Substitutions in a minibinder against cytochrome c

The starting design is a helical minibinder of 83 residues, and its target is a cytochrome c from Alphaproteobacteria. All structures and outcomes here reflect how a prediction model sees the interface, and none is a laboratory measurement.

Target sequence: MLLPAAASGAAADQVDQGQPLYAENCASCHGVKLEGQPDWRRRLDSGRMPAPPHDASGHSWHHSDAALFRLTKQGVAAVVGNGYQSDMPAFAEVLSDDEIRAILDYIKGTWPAKQRQVQAEISRDASALSQ

Starting design: MKYKDMSKKEKKKFKKLKKDIKKLLKENGTDSKKELEIENKILDIAEKYDIDYKSILDNFLSPENLAAGSKKLEDMYRRIVLD

In silico complex, binder last:
């Protein structure tokens, strides 16, 4: 029926699910357009960092899929450790693993092709090392 | 890949890549409004030398800046240009 399209169909299904989940759970801090908070490179009065962009101007595409999943599920403070303080919470008790992946797939789908390719290579290298 | 783990051939290419990035950063600075443009040019340099971008990140960004979303161009500038 749809031999080459099966992979495309799976990706489209995840992207469709991810956009509303992003809007509901992420956009209030990271922006409806993935643009992050104003002046996001400057520390807040609390000493914490504002929410960075999730588009290509930010740092998200520098991380493997596994790292992005862990940051979202466990929260930035837990992943960085050593008493680091962050306003990015853990989503482990709010979102399922599949919902987190759907959000990340939506975010990745917004990146230019070059950034997507680089991030995919980072993810493949990280996966190969864990084997 | 960290520089110390590279072969002699890889280290030679990486040194050339570092010189090109250093020139780019000196010419452009760390202006936040130009950060995406400058990073795209760094990607072009990586392609020129057939060096994966992760190796650039591993050697020129601190793990803290990578994990926490801190300023990447400013960190690169300090590690490449000022050091």
């Amino acid at each position: 029926m749809l031999l080459p399209a099966a992979a495309s169909g799976a990706a489209a299904d995840q992207v469709d699910q991810g956009q509303p989940l992003y809007a509901e759970n992420c956009a209030s801090c990271h922006g409806v357009k993935l643009e992050g908070q104003p002046d996001w490179r400057r520390r807040l009065d609390s000493g914490r960092m504002p929410a960075p962009p999730h588009d290509a101007s930010g740092h998200s595409w520098h991380h493997s899929d596994a790292a992005l999943f862990r940051l979202t599920k466990q929260g930035v403070a837990a992943v960085v450790g050593n008493g680091y303080q962050s306003d990015m919470p853990a989503f482990a008790e709010v979102l399922s693993d599949d919902e987190i992946r759907a959000i990340l797939d939506y975010i990745k789908g917004t990146w230019p092709a070059k950034q997507r390719q680089v991030q995919a290579e980072i993810s493949r290298d990280a996966s190969a090392l864990s084997q | 890949m960290k520089y110390k783990d590279m072969s002699k051939k890889e280290k030679k290419k990486f040194k050339k890549l570092k010189k090109d990035i250093k020139k780019l950063l000196k010419e452009n600075g760390t202006d936040s409004k130009k950060e995406l443009e400058i990073e795209n040019k760094i990607l072009d340099i990586a392609e020129k030398y057939d060096i994966d971008y992760k190796s650039i990140l591993d050697n020129f960004l601190s793990p803290e800046n990578l994990a926490a979303g801190s300023k990447k161009l400013e960190d690169m500038y300090r590690r490449i240009v000022l050091d």

Helix 2 of the binder supplies much of the interface. Its E35 forms a salt bridge with target R41, which binder S32 also touches from the preceding loop. L36 rests on target A56, and E39 lies against target W61 while hydrogen bonding to target H62. Further along, N40 hydrogen bonds to target Q115, and L43 and D44 meet target K114, the latter through a salt bridge.

Binder D52, in the next loop, sits near target D125. From helix 3, Y53 contacts target W61 and V118, K54 contacts target I122, and L57 contacts target H62. Binder L66 makes a backbone hydrogen bond to target H63, and binder K72 reaches target G58 and H62. Every substitution is in the binder, and each variant is built on and compared with the reference, the best design so far.

The variant L57->Y is predicted to be deleterious. The leucine lies against target H62, and with tyrosine in its place the binder has no reliably modelled position. The larger ring may fit poorly here, although there are no dependable contacts to confirm it.

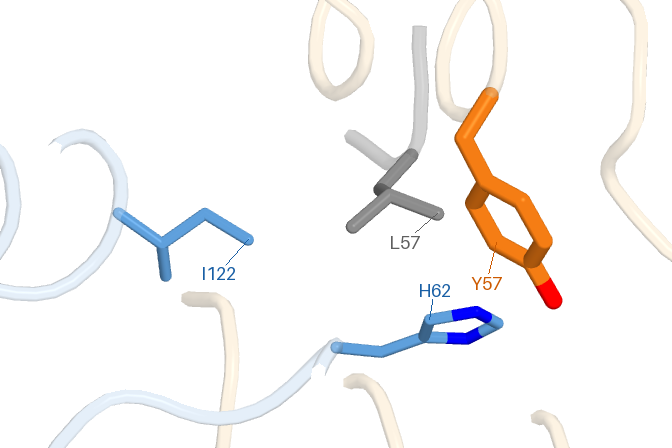
L57->Y near target H62 and I122, with the old side chain gray, the new one orange and target residues blue. Here and below, any dashes link polar atoms that lie close in one sampled model; the text follows the consensus of the predictions, so the two can differ.

L43->R scores below the reference. L43 contacts target K114, so arginine would plausibly bring one positive charge up against another. That is only an inference, because the placement of this variant is uncertain. The starting design remains the reference.

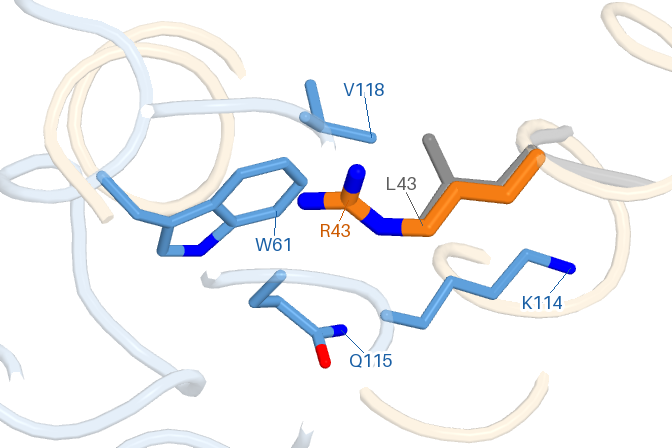
L43->R laid onto the earlier design's pose, with target W61, K114, Q115 and V118.

D52->K/K72->F is predicted to improve binding. Where D52 puts a negative charge beside target D125, K52 forms a salt bridge with it and also lies along target E121. In helix 5, F72 gives up the lysine's hydrogen bond to the backbone of target G58, keeps the contact with target H62 and adds one with target H59. Binder E35 also gains a hydrogen bond to that H59. Turning repulsion into attraction and setting an aromatic ring against histidines are both plausible gains, but their shares cannot be separated. This variant becomes the reference.

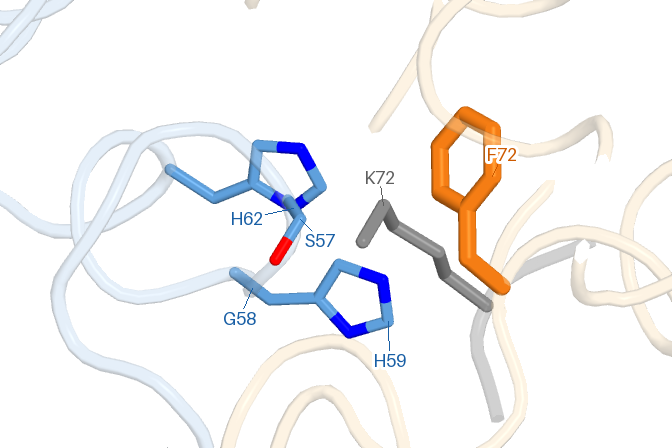
K72->F with target S57, G58, H59 and H62.

N40->D/L57->E scores far below the new reference. N40 normally hydrogen bonds to target Q115 and L57 covers target H62, but the doubly acidic variant yields no trustworthy arrangement of the complex. Aspartate lacks the amide's hydrogen bond donor, and glutamate puts a charge at a nonpolar contact. Either or both could be responsible.

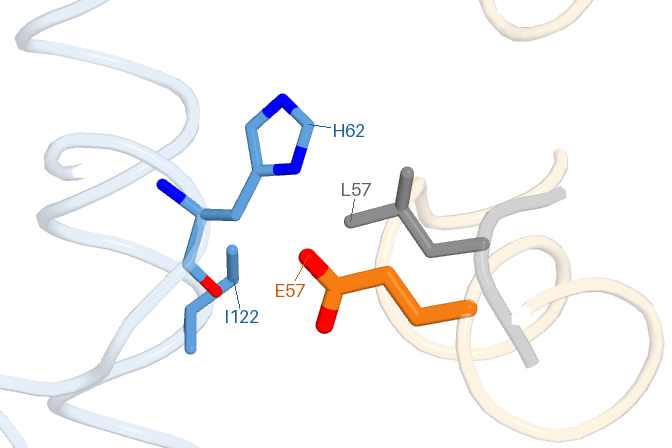
L57->E with target H62 and I122.

The substitution S32->E is predicted to be beneficial. Like the serine, this loop glutamate touches target R41, and it adds a salt bridge with target R42. A longer, acidic side chain seems well matched to the adjacent arginines. E32 is carried forward.

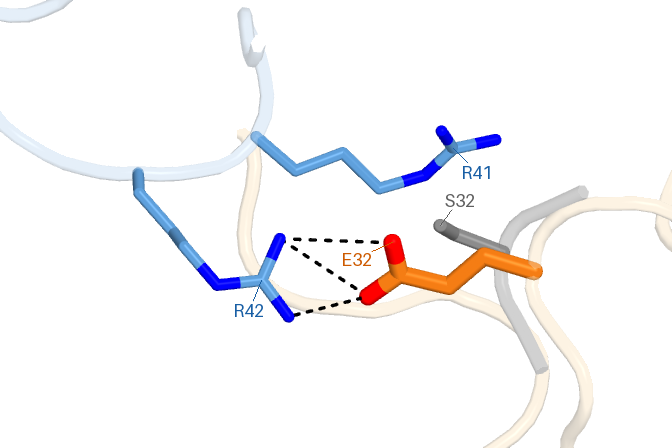
S32->E beside target R41 and R42.

L43->I/L66->Q scores above the reference. L43 at this stage contacts target W61 and K114, whereas I43 contacts target W61 and V118, a more uniformly hydrophobic pair. Binder N40 now leans on target K114, and binder Y53 gains a backbone hydrogen bond to target E121. Position 66 only grazes target H63 with either residue. The contacts suggest a better fit around position 43, though neither substitution is tested alone. Both enter the reference.

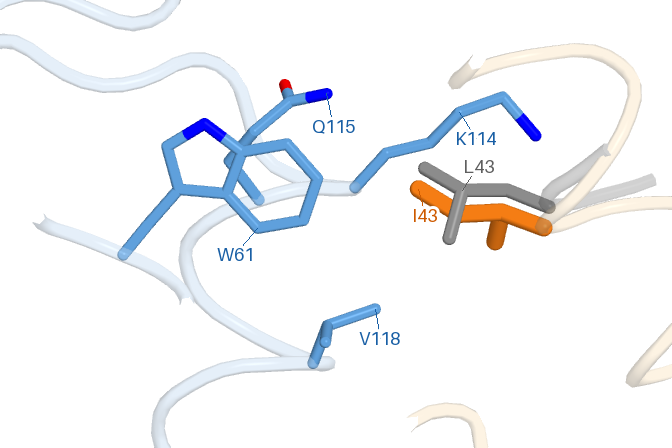
L43->I among target W61, K114, Q115 and V118.

Y53->R is predicted to impair binding severely. The tyrosine spans target W61 and V118 and has the backbone hydrogen bond to target E121. Arginine keeps W61 but turns to target H62, touching it and hydrogen bonding to it. Its neighbours lose packing too: K52 with target E121, K54 with target I122 and L57 with target H62. The aromatic ring appears to seat this whole stretch of the binder, and the new hydrogen bond does not compensate.

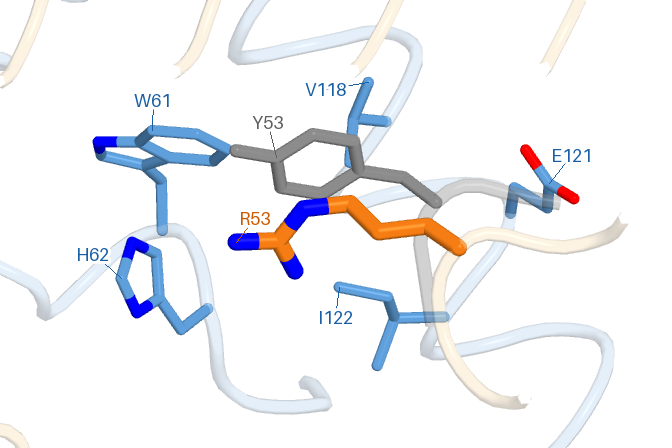
Y53->R with target W61, H62, V118, E121 and I122.

E32->Y/K52->E is predicted to be strongly deleterious. The binder adopts a different pose, with Y32 against target R43 in place of the E32 contact with target R41. E52 finds no lasting partner, so the salt bridge to target D125 is gone. An acid facing target E121 and D125 is probably repelled, but removing the acid beside the target's arginines may matter as well.

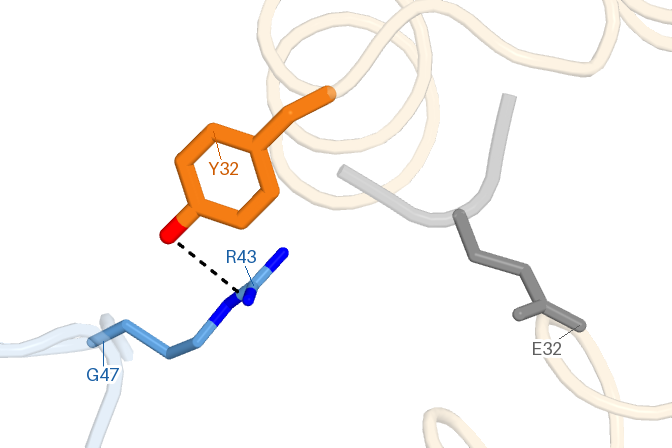
E32->Y with target R43 and G47, the old binder laid onto the new pose.

The pair E39->V/K54->Q scores below the reference. Valine still touches target W61 but cannot make the glutamate's hydrogen bond to target H62. Q54 only brushes target H62 and I122, where K54 rests on I122. Binder Y53 picks up packing and a hydrogen bond with target H62, apparently too little to offset the losses. Neither substitution is kept.

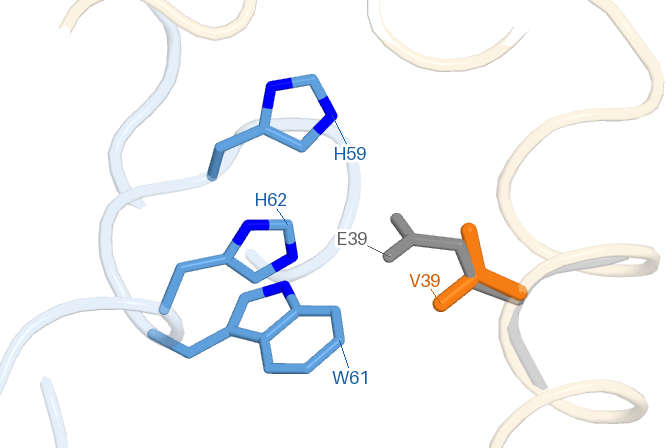
E39->V with target H59, W61 and H62.

E39->Q is predicted to be neutral. Glutamine preserves both the contact with target W61 and the hydrogen bond to target H62. This suggests that reach and hydrogen bonding matter more than negative charge at this position. The reference keeps E39.

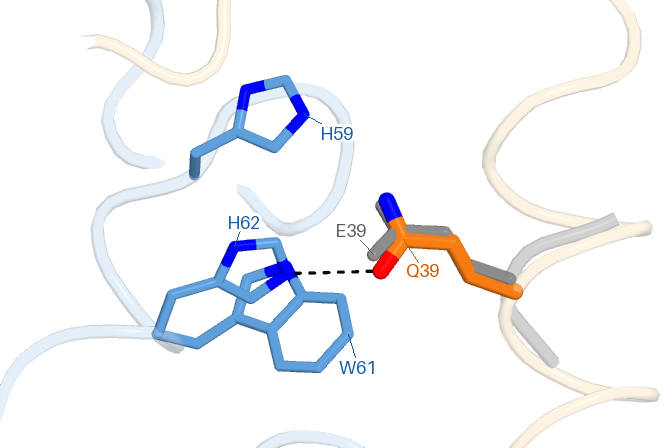
E39->Q with target H59, W61 and H62.

For E32->I/L57->Y, the prediction is a large impairment of binding. I32 still touches target R41 and Y57 still touches target H62, while binder S70 loses the contact it makes with target R41 in the reference. These small changes do not explain the size of the drop. L57->Y is also unfavorable alone in the starting design, and losing the charge at position 32 may add to its cost.

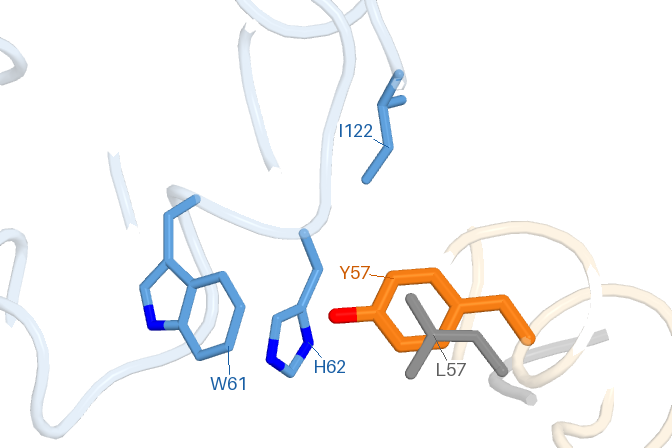
L57->Y with target W61, H62 and I122.

S70->N scores about level with the reference. The asparagine keeps this loop's contact with target R41 and extends to target M49. The extra contact brings no clear predicted benefit, and S70 stays.

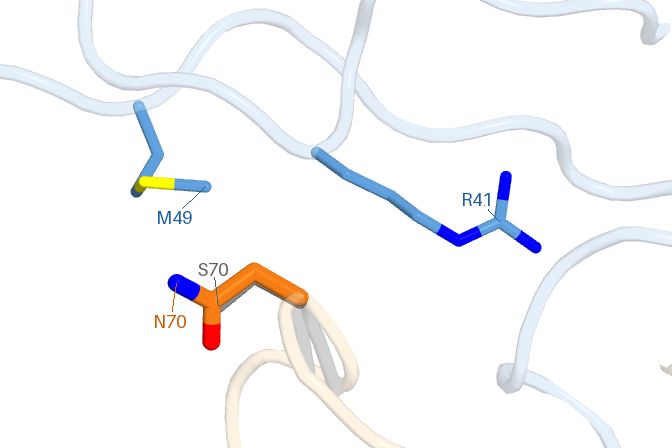
S70->N beside target R41 and M49.

Y53->W/L57->H is predicted to impair binding. Tryptophan retains target W61 and V118 and spreads onto target H62 and I122, but the backbone hydrogen bond to target E121 disappears. H57 hardly reaches target H62, and binder K54 loses target I122, although binder E35 gains packing with target H59. The larger ring may be taking surface from its neighbours, or histidine may simply be a poor replacement for leucine.

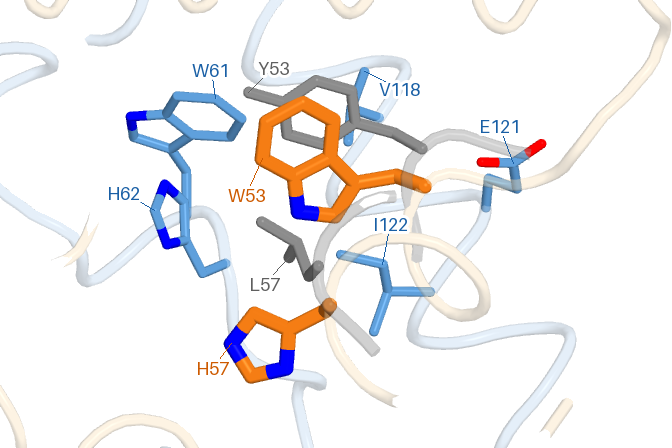
Y53->W/L57->H with target W61, H62, V118, E121 and I122.

L36->R/L57->I scores far below the reference. The binder sits differently: in place of the L36 contact with target A56, R36 lies along target R43, L44 and D45 and forms a salt bridge with the aspartate. I57 has no consistent contact, leaving behind the leucine's partner, target H62. A new salt bridge is evidently no guarantee of a better design when the pose changes, and it is unclear which substitution drives the move.

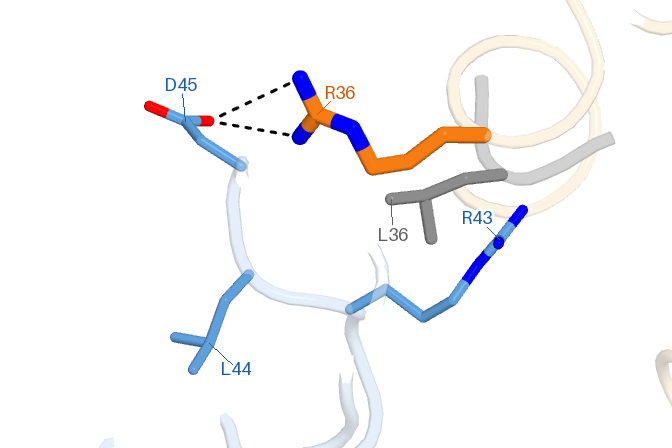
L36->R with target R43, L44 and D45, the old binder laid onto the new pose.

E35->D/F72->E is predicted to be deleterious. The shorter D35 holds the salt bridge to target R41 but loses the hydrogen bond to target H59. E72 makes no stable contact where phenylalanine covers target H59 and H62, and binder S70 leaves target R41. Binder Q66 gains a backbone hydrogen bond to target H63 and binder A68 meets target Y84, without rescuing the variant. Both substitutions withdraw a contact from target H59, which may account for the decline.

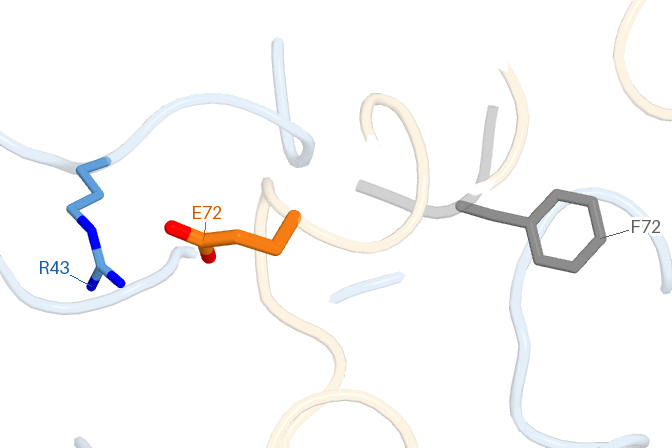
F72->E with target R43, the old binder laid onto the new pose.

With L57->M, predicted binding is essentially unchanged. Methionine lies on target H62 as leucine does, and its flexible, nonpolar chain can probably fill much the same space. L57 is retained.

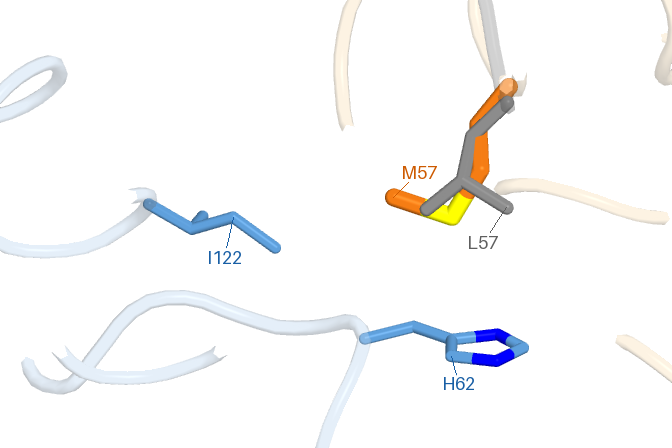
L57->M with target H62 and I122.

L36->Y/E39->K is predicted to be neutral. Y36 stays on target A56. K39 still lies against target W61, and hydrogen bonds to the backbone of target G58 instead of to target H62. Target H59 loses its hydrogen bond with binder E35 and its packing with binder F72. The tolerated charge reversal fits a need for a long polar side chain at position 39, though gains and losses within the pair could be cancelling. The reference is unchanged.

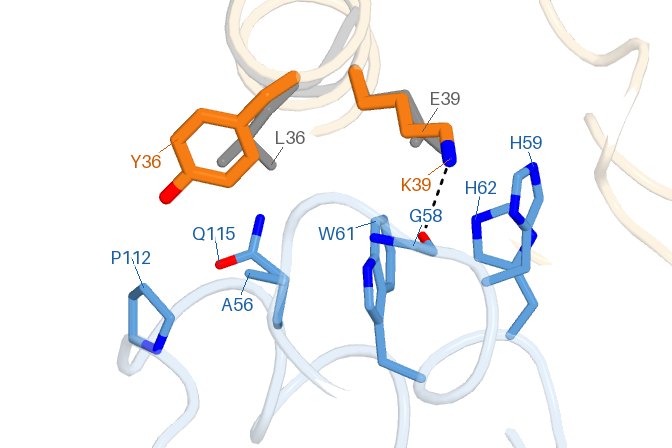
L36->Y/E39->K with target A56, G58, H59, W61, H62, P112 and Q115.

The best design of the series carries S32->E/L43->I/D52->K/L66->Q/K72->F. It scores far above the starting design, and its interface is predicted with confidence.

Final design: MKYKDMSKKEKKKFKKLKKDIKKLLKENGTDEKKELEIENKIIDIAEKYDIKYKSILDNFLSPENQAAGSKFLEDMYRRIVLD

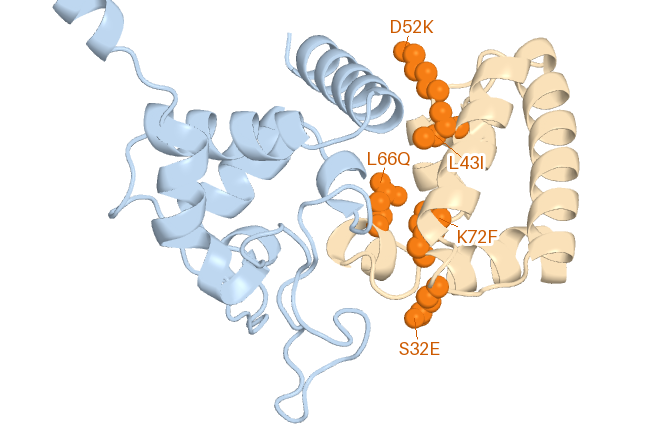
The whole final complex, with the target pale blue, the binder pale orange and side chains that differ from the start as orange spheres.

The predictions favor a binder that covers target W61, V118 and H62 with well-fitted nonpolar and aromatic side chains. Binder Y53 and I43 share the W61 and V118 surface, leucine or methionine at position 57 lies on H62, and F72 spans target H59 and H62. Binder position 39 does best with a long side chain able to hydrogen bond, with no evident need for a particular charge. Position 70 accepts serine or asparagine, and position 36 accepts leucine or, at least alongside K39, tyrosine.

Around this centre, the predictions favor complementary charges. Acids at binder positions 32 and 35 face the arginine patch around target R41, although the E32 salt bridge to target R42 does not persist in the final model. Binder K52 faces target E121 and D125. Binder D44 keeps its salt bridge with target K114, N40 its hydrogen bond to target Q115, and K54 its contact with target I122.

The clearest things to avoid are arginine at binder positions 43 and 53 and tyrosine at 57, each unfavorable as a single substitution. Evidence from paired substitutions, which is less certain, also argues against acids at 52, 57 and 72, a short nonpolar side chain at 39, arginine at 36, and trading the acid at 32 for a hydrophobic residue.